The target was a DksA/TraR C4-type zinc finger domain-containing protein from Campylobacterales, and the binder was a nanobody.

Target sequence: MYKKEQLSIQTQLTQELAFVNAYIDKVESYSAITAPESSLGTILSEQTPSDLELKRSYVKKRKLLLFLGKLPDVKSFLCTSCKEIIDLERLLLMPKASYCTTCASN

Starting nanobody: QVQLQESGGGLVQAGGSLRLSCTASGRTLSTYAVGWFRQAPGKDREFVAAISWSGRYTDNAGSVKGRFTISRDNAKNTVYLQMNSLKPEDTAVYYCAADELTFDRSGEDLDYWGQGTQVTVSS

Here is the predicted structure of the unmutated complex.
Amino acid sequence: MYKKEQLSIQTQLTQELAFVNAYIDKVESYSAITAPESSLGTILSEQTPSDLELKRSYVKKRKLLLFLGKLPDVKSFLCTSCKEIIDLERLLLMPKASYCTTCASN
Amino acid sequence: QVQLQESGGGLVQAGGSLRLSCTASGRTLSTYAVGWFRQAPGKDREFVAAISWSGRYTDNAGSVKGRFTISRDNAKNTVYLQMNSLKPEDTAVYYCAADELTFDRSGEDLDYWGQGTQVTVSS
């Protein structure tokens, strides 16, 4: 029962990780190829929007890797009280949650 | 890029109510978890409440449970904190924060922060 739910969560997080890695690879490869090294100047600029998005992407990657590292231990996603799988949206809101919504309200 | 702006703060009598709003510009909040923190003078910043991107799940600090309600209206790109039965100890600067993936109560690694709005509760 919960093995199927674990596989669904793993698939969702793995897909998000793939999107994040693809974005990072694209931005870093494109910047390395197109960045000028000419004497027109070394331009030291404040962080651009793409630089901030890249930084946020690395943070998101770290968070995804932490969640994926917990998945082999299915108990990390079970409600301590009722033993049902805690919904993914709840776990994303509260990564340290040990109870599902119903049991947490007791 | 997202910019968060809080509003609705002010001076209110103990036992009164206020509703704070957090509105985003730049991008929609509909894929973001959003929450509120507060910081009173001389104290550490503390978690108040958070709401998941769909609004289906909420998390509240024990100190405000039953008095504060977080909600969202994705059509208006706004998250609300309804504060009832206010106490002088609720006096603080309230900050809105948003994150696309997780919302940690510590406030670490959250994507965006607002500038804050002052709430003062007099006895």
């Amino acid at each position: 029962m919960y093995k199927k739910e674990q596989l669904s969560i793993q698939t969702q997080l793995t897909q998000e990780l793939a999107f994040v890695n693809a974005y990072i690879d694209k931005v870093e490869s494109y910047s390395a190829i197109t960045a000028p090294e000419s004497s027109l100047g070394t331009i030291l600029s404040e962080q651009t929007p793409s630089d901030l998005e890249l930084k946020r992407s690395y943070v998101k990657k770290r968070k995804l890797l932490l969640f994926l590292g917990k998945l082999p231990d299915v108990k990390s996603f079970l409600c301590t009280s009722c033993k049902e799988i805690i919904d993914l949206e709840r776990l994303l809101l509260m990564p340290k949650a040990s109870y599902c919504t119903t049991c947490a309200s007791n | 890029q997202v910019q968060l702006q809080e509003s609705g703060g002010g001076l209110v009598q103990a036992g009164g109510s206020l509703r704070l709003s957090c509105t985003a510009s730049g991008r929609t909040l509909s894929t973001y978890a959003v929450g509120w923190f507060r910081q009173a003078p001389g104290k550490d910043r503390e978690f108040v409440a958070a709401i998941s991107w769909s609004g289906r799940y909420t998390d509240n600090a024990g100190s405000v449970k039953g008095r504060f309600t977080i909600s969202r209206d994705n059509a208006k790109n706004t998250v609300y904190l309804q504060m009832n039965s206010l106490k002088p100890e609720d006096t603080a600067v309230y900050y809105c924060a948003a994150d696309e993936l997780t919302f940690d109560r510590s406030g670490e690694d959250l994507d965006y922060w607002g500038q804050g709005t002052q709430v003062t509760v007099s006895s």

The site was mostly helical. Its basic stretch, including Arg56, Arg62 and Lys63, faced the nanobody's CDR3 loop, while acidic Asp87 and Glu89 faced CDR2, with hydrophobic Leu92, Leu93 and Met94 close by. Numbering runs sequentially along each chain rather than following an antibody scheme.

All structures and outcomes here were computed, and none was measured experimentally. Each variant was made from, and compared with, the incumbent, the best design up to that point.

## Variant 1: A50L+D109F

Binder Ala50, in CDR2, grazed target Leu93. Asp109, in CDR3, packed on target Val59, formed a salt bridge with Arg62 and made a backbone hydrogen bond to Lys63. Introducing A50L+D109F was predicted to lower binding sharply. No reliable pose emerged, so crowding by leucine and loss of the salt bridge both remained possible causes.

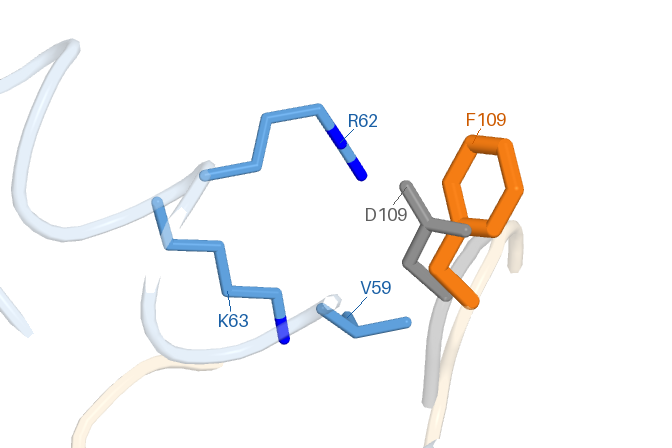
D109F overlaid on the earlier pose beside target Val59, Arg62 and Lys63, with the old side chain gray, the new one orange and target residues blue. Dashes in these pictures mark polar contacts in a single prediction; only those that persist from model to model count as bonds in the text.

## Variant 2: A33V+D111A

Binder Ala33 (CDR1) and Asp111 (CDR3) only brushed target Leu93 and Arg56, respectively. With A33V+D111A installed, the nanobody was predicted to be a superior binder, and it became the incumbent. Val33 stayed marginal, but Ala111 packed on target Arg56 and made a backbone hydrogen bond to it. The smaller side chain may have allowed a closer approach, although binder Phe103 lost its backbone bond with target Leu92.

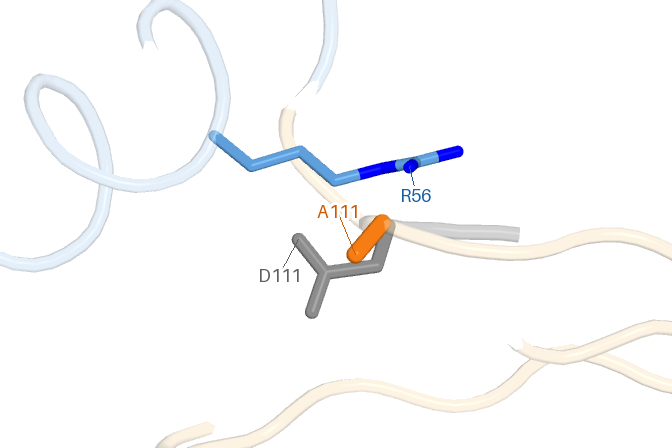
D111A beside target Arg56.

## Variant 3: R56K+T102F

The binder's own Arg56, in CDR2, formed a salt bridge with target Asp87. Thr102, in CDR3, hydrogen-bonded to target Lys63 and packed on Phe67, Leu92 and Pro95. In the R56K+T102F variant, modelled binding was weaker than in the incumbent. Lysine kept the salt bridge, while Phe102 lost the hydrogen bond and the Phe67 contact. The ring may have fitted poorly, though contacts elsewhere were both gained and lost.

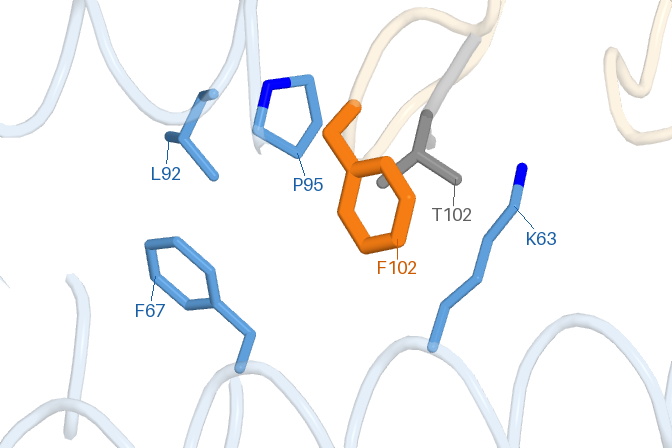
T102F among target Lys63, Phe67, Leu92 and Pro95.

## Variant 4: L101I+F103W

In CDR3, Leu101 packed on target Lys63, Leu64 and Leu92, while Phe103 lay at the edge of Leu92 and Leu93. Introducing L101I+F103W was predicted to raise binding, and both changes were carried forward. Ile101 exchanged target Leu92 for Lys60, and Trp103 packed on Leu93 and restored the backbone bond with Leu92. Binder Trp53 also shifted onto target Ile9, Gln12 and Leu13. The pair probably fitted the nonpolar surface better.

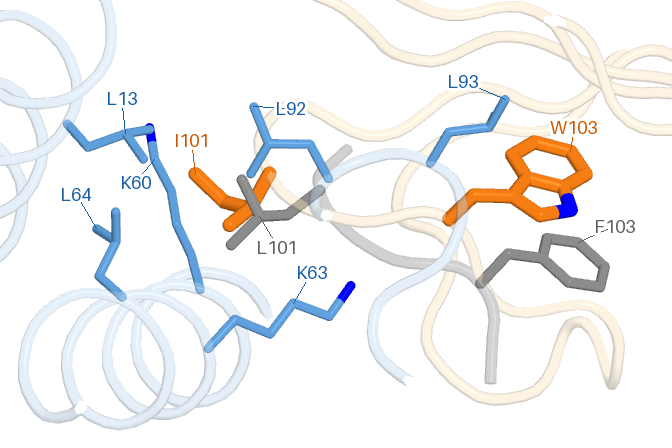
L101I+F103W with target Leu13, Lys60, Lys63, Leu64, Leu92 and Leu93.

## Variant 5: D109Y+Y112S

Binder Asp109 still engaged target Val59, Arg62 and Lys63, and Tyr112, also in CDR3, packed on target Arg56. With D109Y+Y112S installed, the nanobody was a roughly equivalent binder in the prediction, so the incumbent stayed. Ser112 made no lasting contact, but Tyr109 lay along target Leu52, Lys55, Arg56 and Val59. New packing may have offset the lost salt bridge. That an aromatic ring was tolerated here cast suspicion on A50L in variant 1.

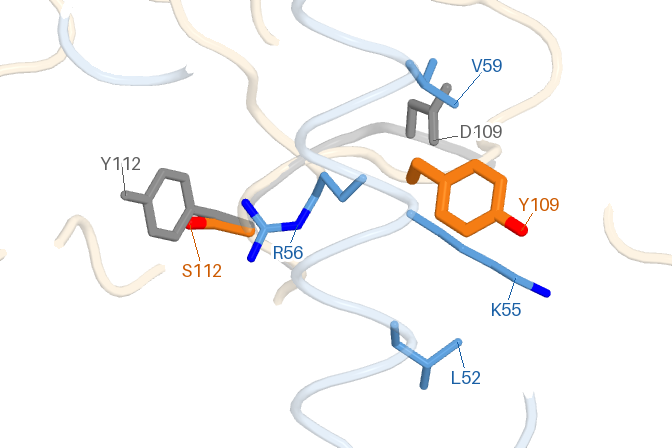
D109Y+Y112S near target Leu52, Lys55, Arg56 and Val59, with the old binder overlaid on the new pose.

## Variant 6: Y57R+A111L

Binder Tyr57, in CDR2, hydrogen-bonded to target Asp87 and packed on Asp87, Glu89 and Arg90. Ala111 by now only skimmed target Arg56. In the Y57R+A111L variant, predicted binding was far weaker, and no dependable pose was found. Arginine may have replaced the flat ring poorly despite the nearby acids, or leucine may have been too bulky.

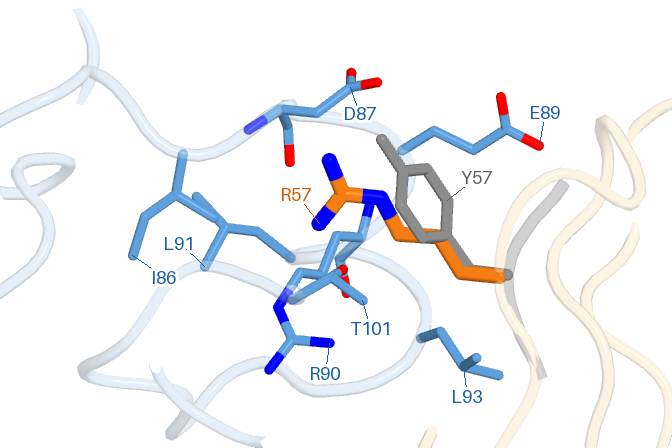
Y57R overlaid on the earlier pose near target Asp87, Glu89 and Arg90.

## Variant 7: Y57N+T102F

Binder Tyr57 lay across target Asp87, Glu89 and Arg90, and Thr102 rested on Leu92 and Pro95. Introducing Y57N+T102F was predicted to lower binding greatly. Asn57 kept target Arg90 and hydrogen-bonded to Thr101, but lost both acids. Phe102 added target Lys63 and Phe67, which apparently could not make up for the missing tyrosine.

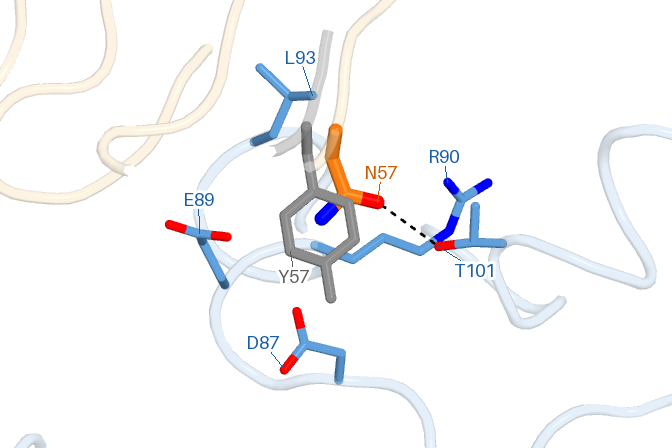
Y57N with target Asp87, Glu89, Arg90, Leu93 and Thr101.

## Variant 8: S52N+R56A

In CDR2, Ser52 hydrogen-bonded to target Glu89 and packed on Glu89 and Leu93, while binder Arg56 paired with target Asp87. With S52N+R56A installed, the nanobody was predicted to be a far inferior binder. Its placement was uncertain, but alanine could not form the salt bridge, and asparagine may have overfilled the serine's space.

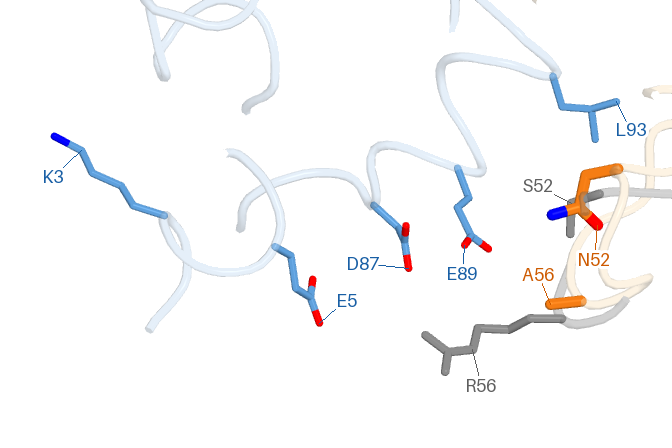
S52N+R56A near target Glu5, Asp87, Glu89 and Leu93.

## Variant 9: D59N+Y112L

Binder Asp59, in CDR2, packed on target Leu93 and Met94, and Tyr112 on target Arg56. In the D59N+Y112L variant, computed binding was weaker. Asn59 kept only Met94, and Leu112 had no steady partner. Both losses could have mattered, with nothing like the new packing of variant 5 to offset them.

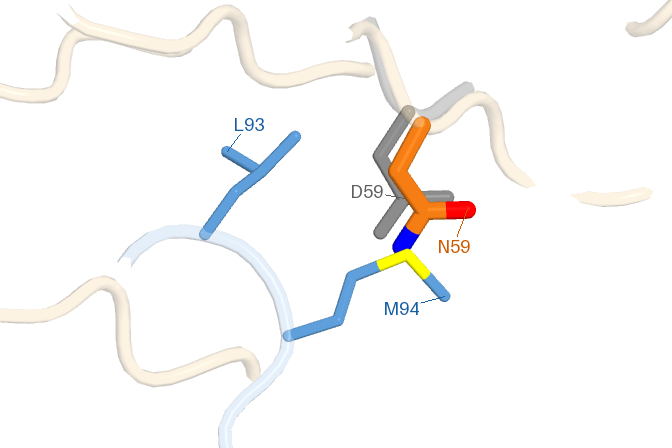
D59N beside target Leu93 and Met94.

## Variant 10: Y57L+D59Q

Binder Tyr57 held target Asp87, Glu89 and Arg90, next to Asp59 on Leu93 and Met94. Introducing Y57L+D59Q was predicted to lower binding. Leu57 still packed on Glu89 and Arg90 but lost Asp87, and Gln59 lost Leu93. Leucine seemed to supply some of tyrosine's packing, but it had no hydroxyl to offer the acid.

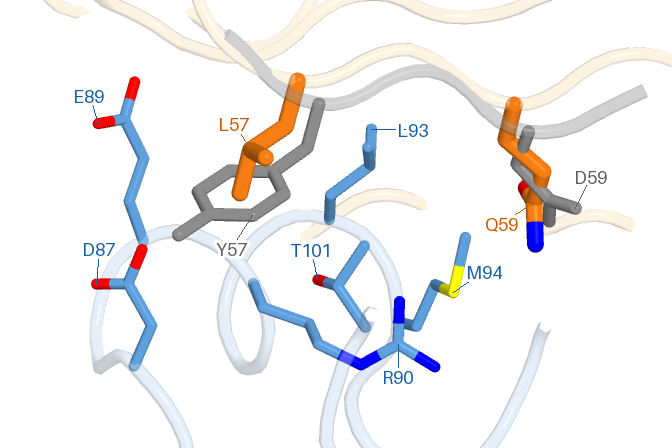
Y57L+D59Q near target Asp87, Glu89, Arg90, Leu93 and Met94.

## Variant 11: E100L+Y112R

Binder Glu100, in CDR3, packed and formed a salt bridge with target Lys60, while Tyr112 rested on target Arg56. With E100L+Y112R installed, the nanobody was a much poorer binder in the model. Leu100 moved to target Leu13 and Glu16, Arg112 sat near the like-charged Lys60, and binder Asp99 lost its salt bridge with target Lys63. Removing an acid and adding a base probably suited this positive surface badly.

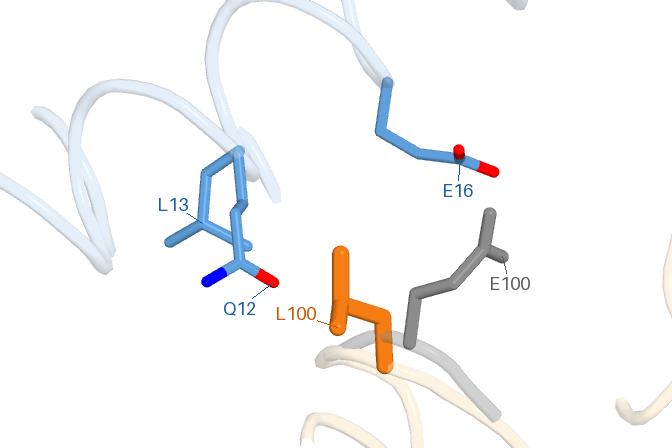
E100L near target Gln12, Leu13 and Glu16, with the old binder overlaid on the new pose.

## Variant 12: S52I+W103I

Binder Ser52 hydrogen-bonded to target Glu89, Trp103 bonded to the Leu92 backbone, and both packed on Leu93. In the S52I+W103I variant, predicted binding was far weaker, with no trustworthy pose. Isoleucine lacked both serine's hydroxyl and tryptophan's broad face, and either loss may have been responsible.

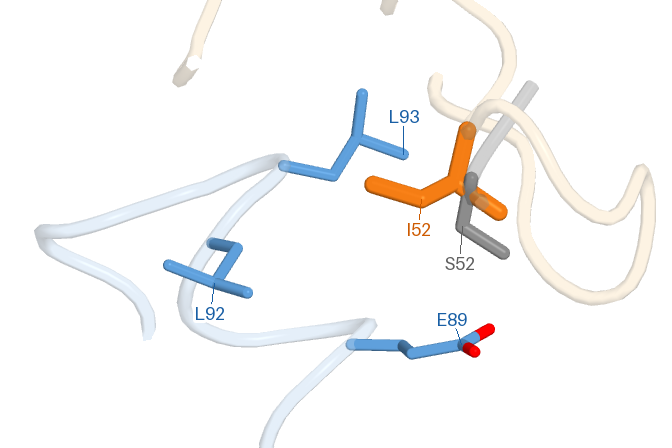
S52I near target Glu89, Leu92 and Leu93.

## Variant 13: T102I+A111S

Binder Thr102 packed on target Leu92 and Pro95, and Ala111 grazed target Arg56. Introducing T102I+A111S was predicted to lower binding. Ile102 added target Phe67 and Ser111 stayed marginal, but binder Trp53 left target Gln12 and Leu13, and Ile101 left Lys63. Extra bulk at position 102 may have disturbed other contacts.

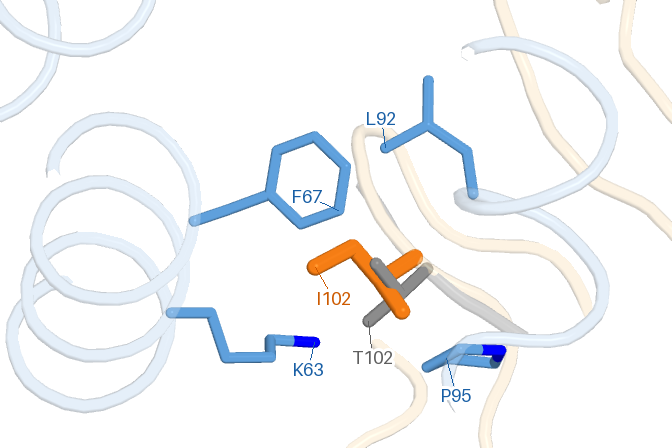
T102I among target Lys63, Phe67, Leu92 and Pro95.

## Variant 14: S52T+Y57S

Binder Ser52 and Tyr57 hydrogen-bonded to target Glu89 and Asp87, respectively. With S52T+Y57S installed, the nanobody was predicted to be a far inferior binder and could not be placed with confidence. Both positions still had hydroxyls, which suggested that reach and shape mattered too.

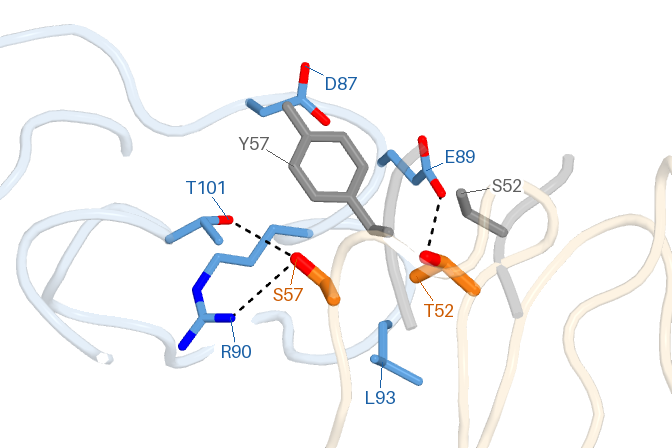
S52T+Y57S near target Asp87, Glu89, Arg90 and Leu93.

## Variant 15: Y57P+I101P

Binder Tyr57 covered target Asp87, Glu89 and Arg90, while Ile101 packed on Lys60, Lys63 and Leu64. In the Y57P+I101P variant, computed binding was much weaker, and no convincing pose appeared. Proline restricts the backbone and lacks an amide hydrogen, so it may have distorted either loop besides removing packing surface.

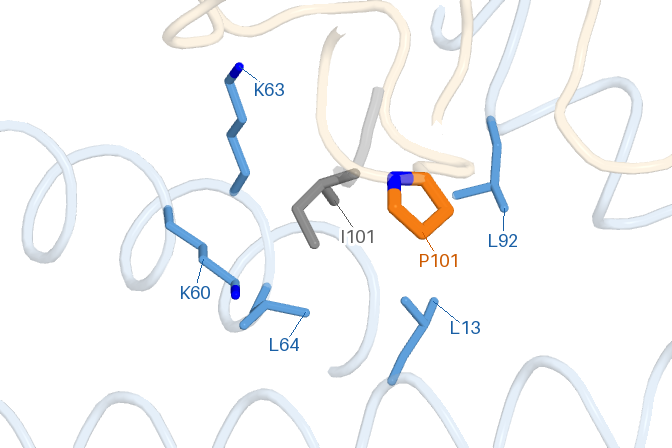
I101P overlaid on the earlier pose near target Lys60, Lys63, Leu64 and Leu92.

## Variant 16: V33A+W53R

Binder Val33 by now packed on target Leu93. Trp53, in CDR2, packed on target Ile9, Gln12, Leu13 and Leu92 and made a backbone hydrogen bond to Glu89. Introducing V33A+W53R was predicted to raise binding greatly, and this variant became the incumbent. The restored Ala33 only brushed Leu93. Arg53 kept the backbone bond, packed on Glu89 and hydrogen-bonded to Gln12. Binder Glu100 also bonded to Gln12, and Thr102 engaged target Lys63 and Phe67. A flexible, positive side chain plausibly suited this polar, acidic spot, though the two changes were not separated.

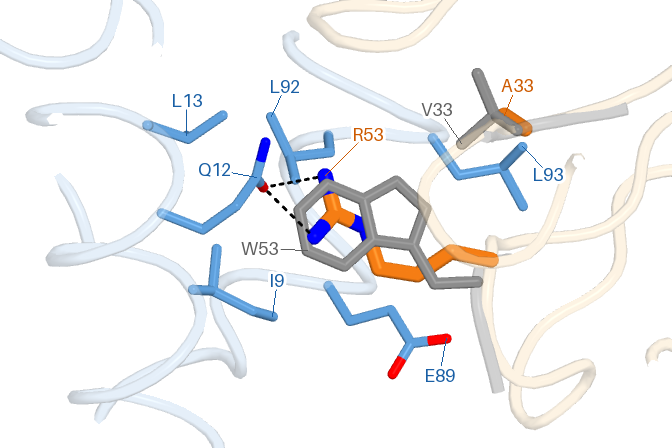
V33A+W53R with target Ile9, Gln12, Leu13, Glu89, Leu92 and Leu93.

## The design and its target

Variant 16 was the best overall, carrying W53R+L101I+F103W+D111A relative to the start. Its modelled interface was confident, and its predicted binding was far better than the starting nanobody's.

Final sequence: QVQLQESGGGLVQAGGSLRLSCTASGRTLSTYAVGWFRQAPGKDREFVAAISRSGRYTDNAGSVKGRFTISRDNAKNTVYLQMNSLKPEDTAVYYCAADEITWDRSGEDLAYWGQGTQVTVSS

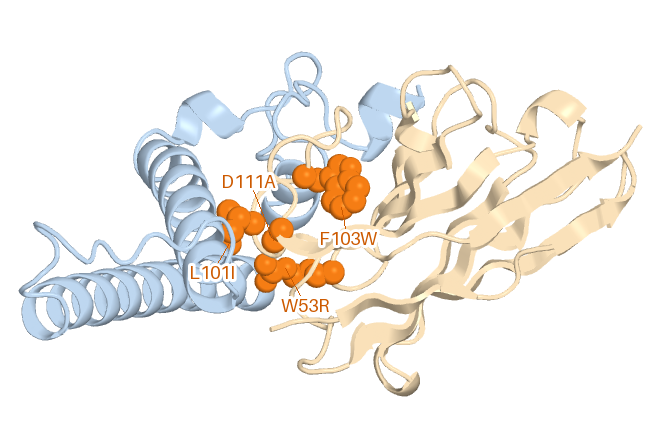
The whole final complex, with the target pale blue, the binder pale orange and side chains differing from the start as orange spheres.

Because changes always came in pairs, preferences at single positions remained inferences. Around target Asp87 and Glu89, the predictions favored small hydroxyl side chains at binder positions 52 and 54, arginine at 53 and 56, and tyrosine at 57. Along the target's basic helix, they favored acids at binder positions 99 and 100, paired with Lys63 and Lys60. Position 109 accepted either aspartate or, alongside Ser112, tyrosine.

For packing, the predictions favored binder Ile101 against target Leu64, a compact Thr102 by Phe67 and Pro95, Trp103 on Leu93 and Asp59 by Met94, with Ala111 and Tyr112 at target Arg56. They argued against replacing binder Ser52 or Tyr57, enlarging positions 50 or 102, putting proline in the contact loops, and bringing more positive charge toward target Lys60.